A tryptophan on a helix of the target, a YbjN domain-containing protein, marks the site addressed by this 65-residue minibinder. Every structure and outcome below is computed, and none has been confirmed by experiment.

Target: MSTRPRRRALDRGRADRDAPVQRTAPLSRSRVQTYLVSRGYAIGMDDDGDLTGTWDGDRFWFVLTGDEDEVLQVRGRWHRTLPSARRSATLLAVNDWNRERIWPKVYLREEDDRLALYTEVSVDLEHGVTDDQLAQLVACGLGTGVQFFAALAGLVPEEDSAGGGHPEQHRP

Starting binder: SLREKVKYATDKIMEFAEQGSEDEEEIKNLAEELSFEDIDYFKRLLAVGKKDKIMLFATLYIVLS

Structure prediction before any mutation:
Amino acid sequence: MSTRPRRRALDRGRADRDAPVQRTAPLSRSRVQTYLVSRGYAIGMDDDGDLTGTWDGDRFWFVLTGDEDEVLQVRGRWHRTLPSARRSATLLAVNDWNRERIWPKVYLREEDDRLALYTEVSVDLEHGVTDDQLAQLVACGLGTGVQFFAALAGLVPEEDSAGGGHPEQHRP
Amino acid sequence: SLREKVKYATDKIMEFAEQGSEDEEEIKNLAEELSFEDIDYFKRLLAVGKKDKIMLFATLYIVLS
Repeated sequence: MSTRPRRRALDRGRADRDAPVQRTAPLSRSRVQTYLVSRGYAIGMDDDGDLTGTWDGDRFWFVLTGDEDEVLQVRGRWHRTLPSARRSATLLAVNDWNRERIWPKVYLREEDDRLALYTEVSVDLEHGVTDDQLAQLVACGLGTGVQFFAALAGLVPEEDSAGGGHPEQHRP
Repeated sequence: SLREKVKYATDKIMEFAEQGSEDEEEIKNLAEELSFEDIDYFKRLLAVGKKDKIMLFATLYIVLS
């Protein structure tokens, strides 16, 4: 009978009924990039060093933030903008969306006298994350943003702008 | 108020969607009541109401403003 310790991996590694246990590791930009590349996505890097790409014409960033780069933020920006005259209505829409939905968070910014809509999913990973968990979080942040913008593009008329006083639209 | 207009339109669209009617005249009458002139667009709003009330509600803020 062997008195060798439990360190014999073969005898103890007979976790025969369990899937291999993934280990947590710190969030890093390279891990996010590896996942995105593994999906076949065309990914670049912006001037701030954030990974970025485009889905259905909408821009997405994969940002690491926090004092130790421990926060993953998946941010999207809709390729269309709304007229500034719709600011109050858009704020009401965004507020009610955020009240009723956990993901994604939606917000607006005023850019060049128009309104840009953004999605965001942010997760604090200060205690690390497994590869499967990271993939799921990135996919969720990207997927919910893509779905939100696709729905919005299908329902908001292209002519819904501040310049709508021009007669060629719907006037005799 | 805009919130009241959006809630009213949302509720009417949801009530109509729950009836399951595809009657063109009923659709046109509802669109007219809610001041939508583009019937094909209004049918898309009805379809969204069947699937995602929150998206319909948010969209109506933008469209009815």

Each variant is made from, and compared with, the working design, meaning the best binder so far.

Binder Met55 rests against target Trp97, Phe148 and Ala151, and binder Phe57 against target Asp96. Would one anticipate weaker binding with Met55 to Asp and Phe57 to Tyr?

Result: Yes, far weaker binding is predicted, and no reliable complex emerges. A charge among nonpolar side chains is a likely cost, though the two mutations are not separated.

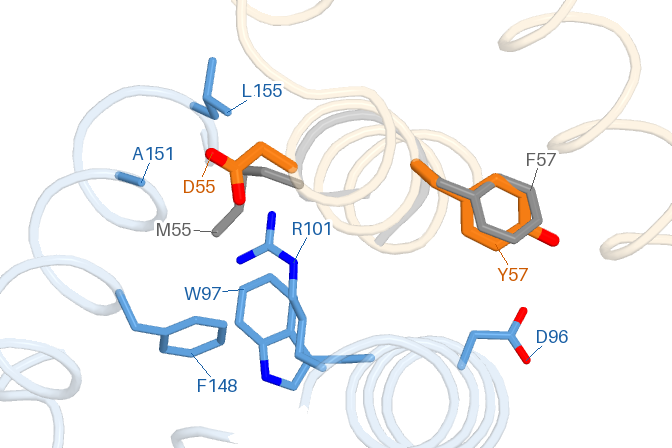
Met55 to Asp and Phe57 to Tyr laid onto the earlier pose, with old side chains gray, new ones orange and target residues, including Asp96, Trp97 and Phe148, blue. Here and below, any dashes link polar atoms that lie close in one sampled model; only those that persist from model to model count as bonds in the text.

Binder Tyr61 touches target Leu92 and Ala93 and hydrogen-bonds to Asp96, while binder Ser65 hydrogen-bonds to target Arg86. If the binder carried Tyr61 to Asn and Ser65 to Glu, would binding get stronger?

Result: No, it is predicted to weaken greatly. The binder cannot be placed with confidence, perhaps because a ring and both hydrogen bonds are disturbed at once.

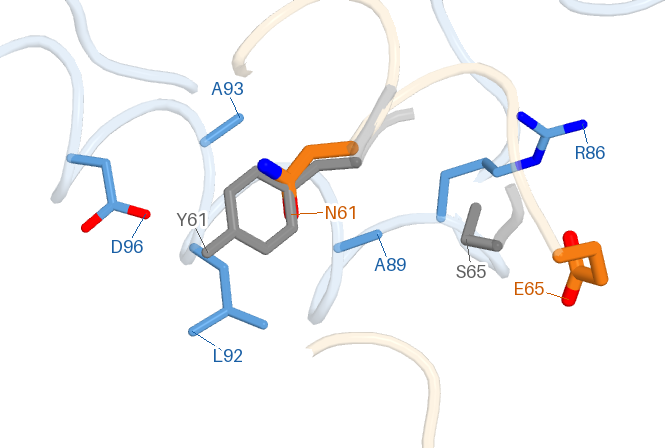
Tyr61 to Asn and Ser65 to Glu, near target Arg86, Leu92 and Asp96.

Binder Tyr41 lies against target Leu155 and Pro157 and hydrogen-bonds to the Leu155 backbone, while binder Ala58 touches target Ala93. How do Tyr41 to Asn and Ala58 to Phe change binding?

Result: They boost predicted binding, and both enter the working design. Phe58 reaches target Ala93, Val94, Trp97, Phe148 and Leu152, whereas Asn41 only grazes the target. Binder Leu45 and Met55 gain contacts with target Leu155 and Leu152, respectively. Filling a hydrophobic pocket with the ring probably drives the gain.

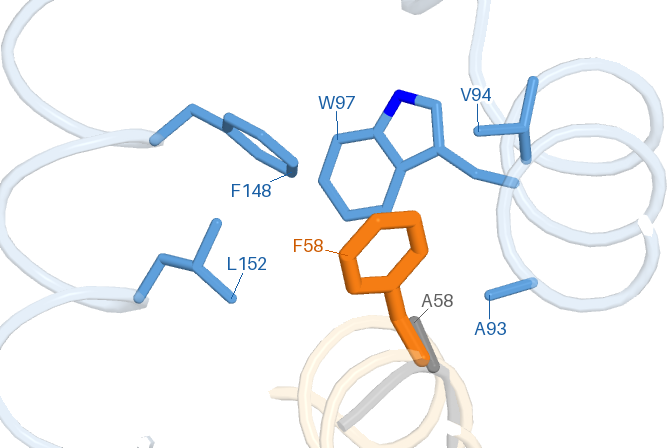
Ala58 to Phe, among target Ala93, Val94, Trp97, Phe148 and Leu152.

Binder Ile62 nestles against target Leu82 and Val156. Ile62 to Arg: good idea or bad idea for binding?

Result: Bad idea by the prediction, with a steep drop and no dependable placement. This nonpolar patch probably cannot accommodate a long, charged side chain.

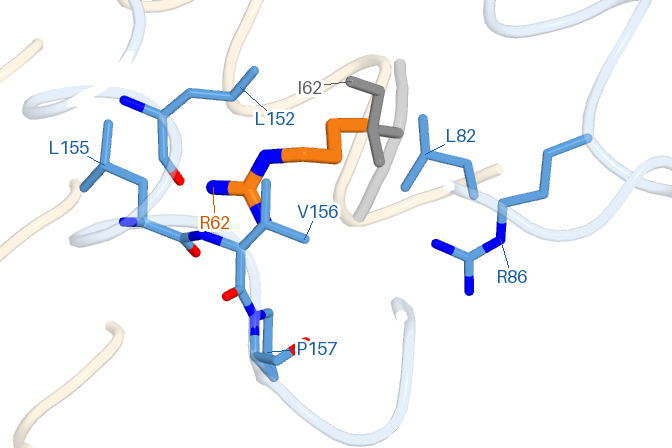
Ile62 to Arg laid onto the earlier pose, near target Leu82, Arg86 and Val156.

Binder Ile54 contacts target Trp97 and Glu100. Would Ile54 to Thr hurt the binder's grip?

Result: No, the predicted grip improves, and Thr54 joins the working design. It touches target Trp97 and Arg101. A smaller, partly polar side chain may better suit this charged edge of the site.

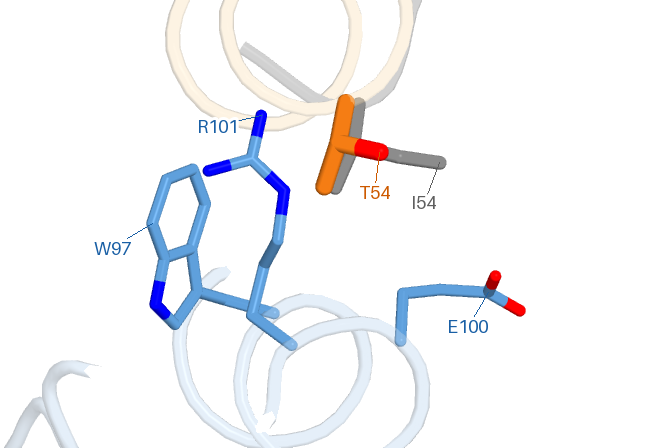
Ile54 to Thr, beside target Trp97, Glu100 and Arg101.

Binder Tyr61 lies along target Leu92, Ala93 and Asp96, hydrogen-bonding to the last, and binder Val63 touches target Val156. Would one anticipate weaker binding with Tyr61 to Phe and Val63 to Leu?

Result: Yes, weaker binding is expected. Phe61 keeps target Leu92 and Ala93 but cannot form the hydrogen bond, and Leu63 only brushes Leu155, Val156 and Pro157. Either mutation could be responsible.

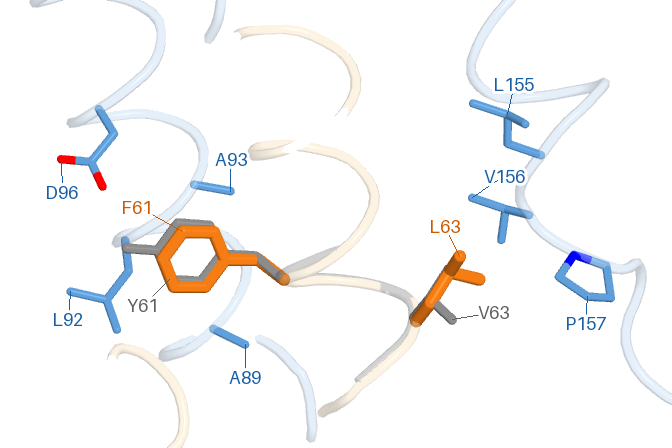
Tyr61 to Phe and Val63 to Leu, with target Leu92, Asp96 and Val156.

If the binder carried only Val63 to Met, replacing the valine that meets target Val156, would binding get stronger?

Result: No, predicted binding weakens instead. Met63 loses that contact and skims target Leu155 and Pro157. Longer side chains seem to fit poorly here, which may also apply to the preceding leucine.

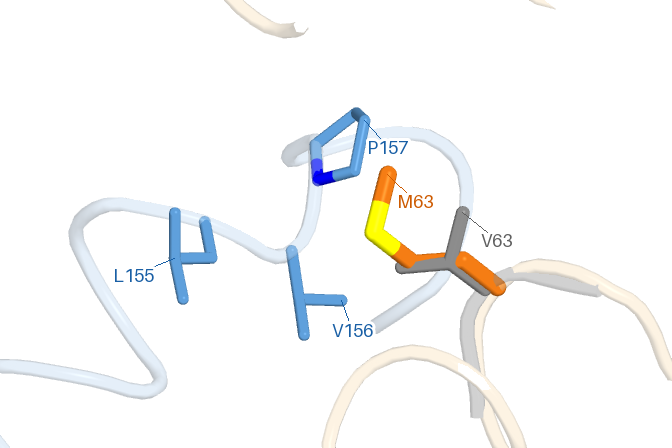
Val63 to Met, near target Leu155, Val156 and Pro157.

Binder Phe58 fills the pocket beside target Trp97, binder Tyr61 hydrogen-bonds to target Asp96, and binder Ser65 now just grazes target Arg86 and Ala89. How do Phe58 to Tyr, Tyr61 to Met and Ser65 to Ile change binding?

Result: They severely erode predicted binding, leaving no trustworthy arrangement of the pair. Burying a hydroxyl at 58 and losing the ring at 61 are both plausible causes.

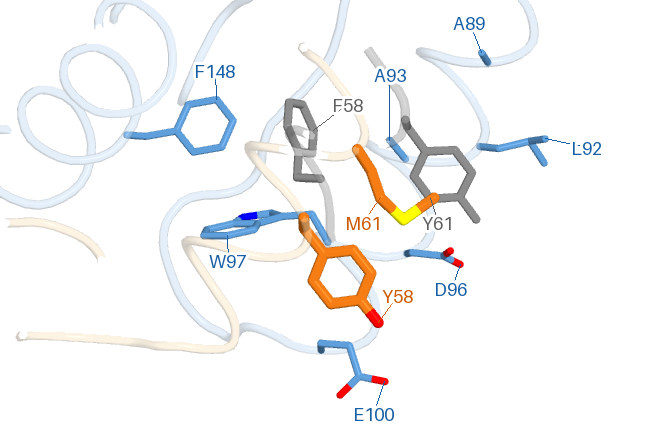
Phe58 to Tyr and Tyr61 to Met, with target Asp96, Trp97 and Phe148.

Binder Gln19 has no lasting target contact, binder Asn41 now hydrogen-bonds to the backbone of target Leu155, and binder Phe57 touches target Asp96. Gln19 to Ser, Asn41 to Tyr and Phe57 to Thr: good idea or bad?

Result: Good idea, as predicted affinity rises, and all three are carried forward. Tyr41 keeps the hydrogen bond and again covers target Leu155 and Pro157, although binder Leu45 loses its contact with Leu155. Ser19 and Thr57 make no persistent contact. The restored ring is a plausible reason, but it is not tested alone.

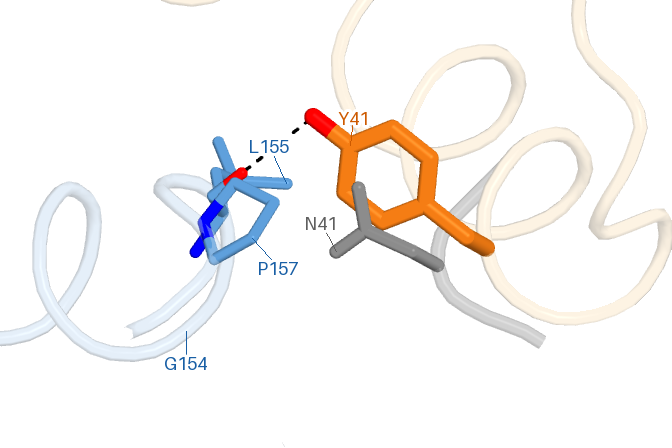
Asn41 to Tyr, beside target Gly154, Leu155 and Pro157.

Binder Thr54 touches target Trp97 and Arg101, binder Met55 meets target Trp97, Phe148 and Ala151, and binder Phe58 reaches as far as target Val106 and Leu117. Would Thr54 to Met, Met55 to Tyr and Phe58 to Leu hurt the grip?

Result: Yes, predicted binding is far weaker. Met54 adds target Glu100 and Tyr55 keeps the same partners, but Leu58 retains only Phe148 and Leu152. Binder Ile62 also loses a contact with target Thr90. An underfilled pocket probably contributes.

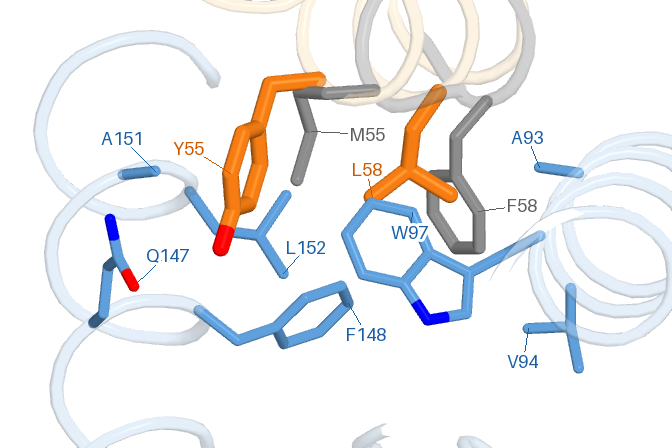
Phe58 to Leu and Met55 to Tyr, among target Trp97, Phe148 and Leu152.

Binder Gly49 has no regular target partner, while binder Met55 sits on target Trp97, Phe148 and Ala151. Would one anticipate weaker binding with Gly49 to Ala and Met55 to Leu?

Result: No, comparable binding is expected, and the working design stays unchanged. Ala49 gains no partner, and Leu55 trades target Phe148 for Leu155. A nonpolar side chain of similar size appears acceptable at 55.

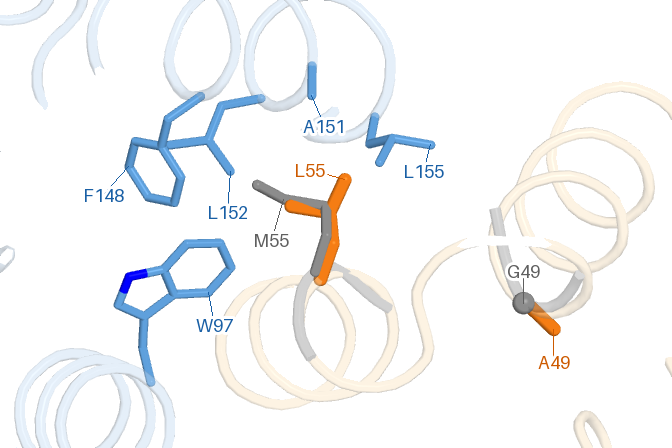
Met55 to Leu and Gly49 to Ala, with target Trp97, Phe148 and Leu155.

Binder Tyr8 makes no stable target contact, and binder Tyr61 offers its hydroxyl to target Asp96. If the binder carried Tyr8 to Arg and Tyr61 to Phe, would binding get stronger?

Result: No, predicted binding stays about the same, and neither is kept. Arg8 finds no partner, while Phe61 lies against target Leu92, Ala93 and Asp96 without the hydrogen bond. Binder Met55 picks up target Leu155. The ring may matter more than the hydroxyl, which points toward Leu63 as the liability in the earlier Phe61 variant.

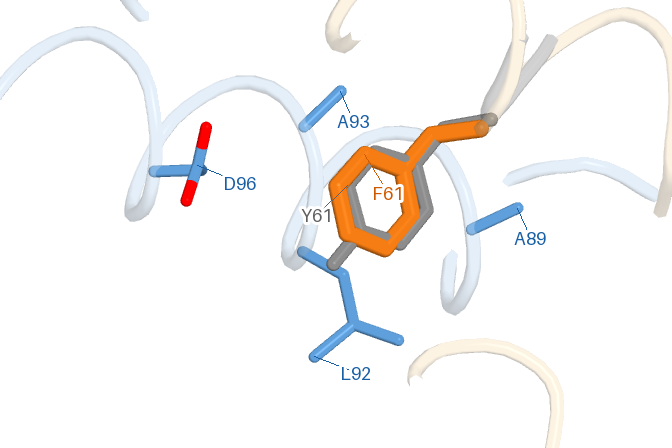
Tyr61 to Phe, beside target Ala89, Leu92, Ala93 and Asp96.

Binder Phe58 occupies the hydrophobic pocket, and its neighbour Thr59 touches target Leu155. How do Phe58 to Glu and Thr59 to Leu change binding?

Result: They sharply erode predicted binding, and no convincing complex forms. Stripping water from a carboxylate to bury it is probably costly enough to mask whatever Leu59 does.

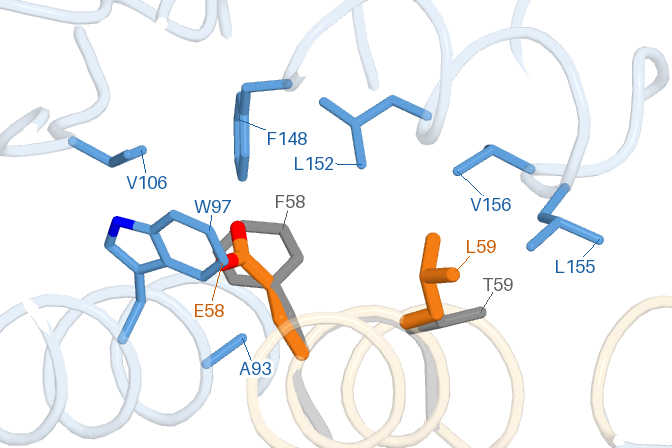
Phe58 to Glu and Thr59 to Leu, with target Trp97, Phe148 and Leu155.

Binder Met55 spans target Trp97, Phe148 and Ala151. Met55 to Lys: good idea or bad idea for binding?

Result: Bad idea, since computed binding drops. Lys55 keeps Trp97 and Ala151 but loses Phe148. Its carbon chain can partly imitate methionine, but its charge, like aspartate's, probably suits this surface poorly.

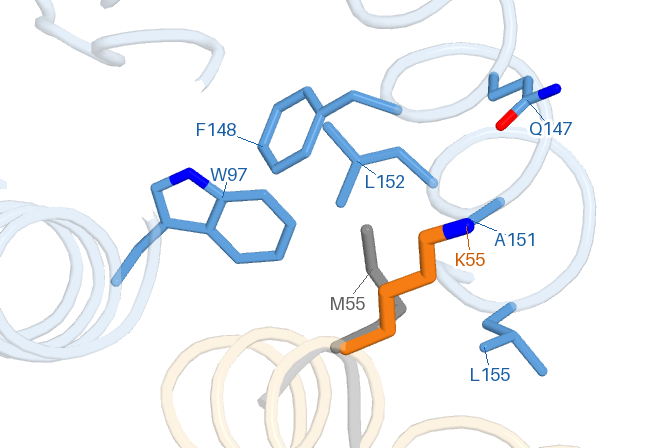
Met55 to Lys, near target Trp97, Phe148 and Ala151.

Binder Phe58 extends through the pocket to target Leu117, and binder Ser65 hydrogen-bonds to target Arg86. Would Phe58 to Tyr and Ser65 to Thr hurt the grip?

Result: Yes, the modelled grip weakens greatly. Tyr58 stays in the pocket but loses Leu117, and Thr65 hardly reaches Arg86. A hydroxyl in nonpolar surroundings is a likely penalty, though the lost hydrogen bond may share the blame.

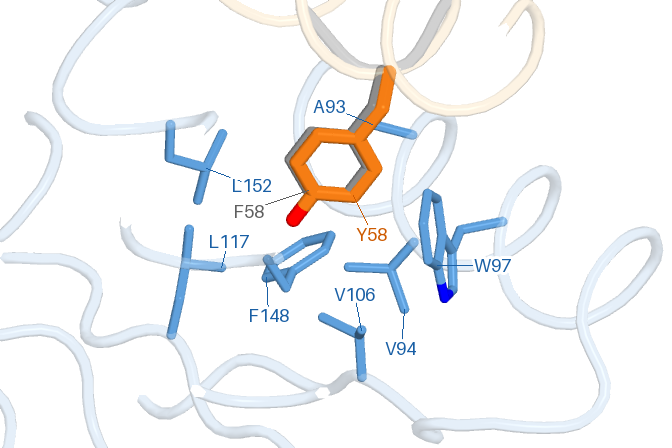
Phe58 to Tyr, among target Trp97, Val106, Leu117 and Phe148.

Binder Thr54 meets target Trp97 and Arg101, binder Tyr61 meets target Leu92, Ala93 and Asp96, and binder Val63 now only skims target Leu155 and Pro157. Would one anticipate weaker binding with Thr54 to Leu, Tyr61 to Met and Val63 to Lys?

Result: Yes, weaker binding is predicted. Leu54 adds target Glu100, Met61 loses Asp96, and Lys63 grazes Arg86 and Pro157. Binder Phe58 also loses target Leu117, and binder Ile62 loses target Thr90 and Val156, suggesting that the whole helix sits less snugly.

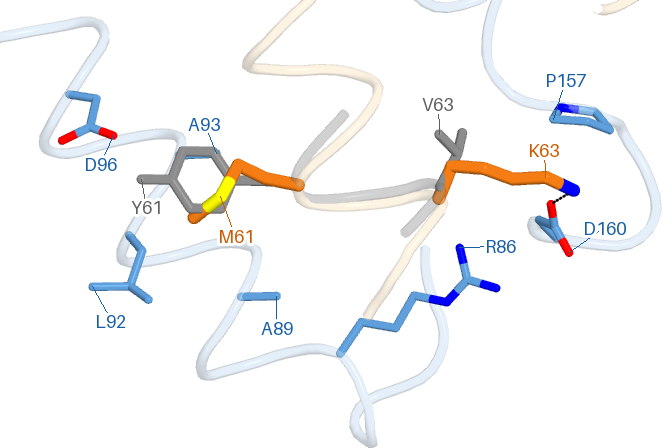
Tyr61 to Met and Val63 to Lys, with target Arg86, Asp96 and Pro157.

Binder Phe58 contacts target Ala93, Val94, Trp97, Val106, Leu117, Phe148 and Leu152. If the binder carried Phe58 to Ala, would binding get stronger?

Result: No, it is predicted to weaken. Ala58 makes only glancing contact with Ala93. Binder Ile62 gains that same target residue, and binder Tyr61 loses its hydrogen bond. This single mutation isolates the ring's contribution, which probably comes from filling the pocket.

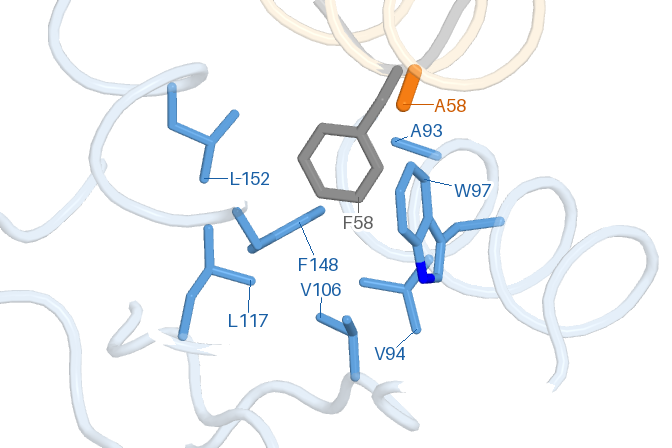
Phe58 to Ala, among target Ala93, Trp97, Phe148 and Leu152.

Binder Val48 and Thr59 both lean on target Leu155. Would Val48 to Ala and Thr59 to Ile hurt the grip?

Result: No, the predicted grip improves, and both enter the working design. Each still touches Leu155, and Ile59 adds target Leu152, plausibly extending the hydrophobic contact, though the two effects are not separated. Binder Ile62 loses target Thr90, as it does in both neutral and weaker variants, so that contact explains little.

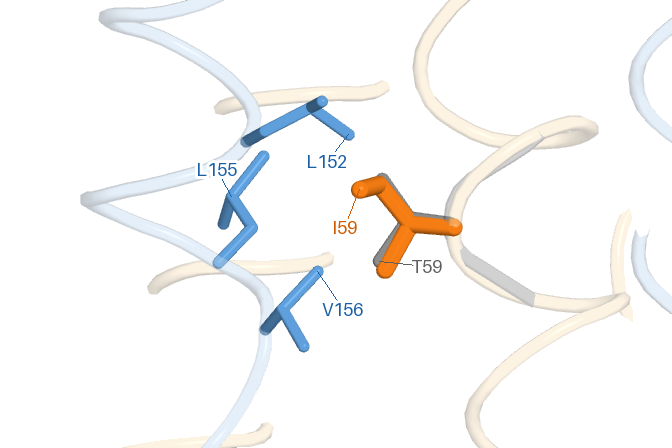
Thr59 to Ile, beside target Leu152, Leu155 and Val156.

This working design is the best overall, with a confidently modelled interface and far better predicted binding than the start. It carries Gln19 to Ser, Val48 to Ala, Ile54 to Thr, Phe57 to Thr, Ala58 to Phe and Thr59 to Ile, with tyrosine back at 41.

Final binder: SLREKVKYATDKIMEFAESGSEDEEEIKNLAEELSFEDIDYFKRLLAAGKKDKTMLTFILYIVLS

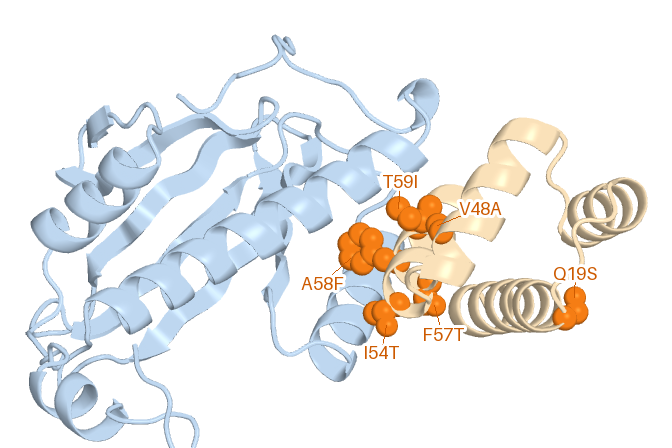
The whole final complex, with the target pale blue, the binder pale orange and side chains that differ from the start as orange spheres.

What does this target want from a binder?

The predictions favor a hydrophobic face on the binder's fourth helix, centred on Phe58 in the pocket beside target Trp97. Around it they favor methionine or leucine at 55, an aromatic ring at 61, and isoleucine at 62 against target Leu82 and Val156. Isoleucine at 59 is favored together with alanine at 48, and binder Tyr41 covers target Leu155 and Pro157 from the third helix.

At the rim, the predictions lean toward compact side chains: threonine at 54, valine at 63 and serine at 65, the last hydrogen-bonding to target Arg86. Binder Arg3 and Asp52 form modelled salt bridges with target Asp96 and Arg101, respectively, though no variant tests them.

The predictions disfavor charge at binder positions 55 and 62, longer side chains at 63, and an empty pocket at 58. Variants with leucine, tyrosine or glutamate at 58 also fare much worse, though always alongside other mutations.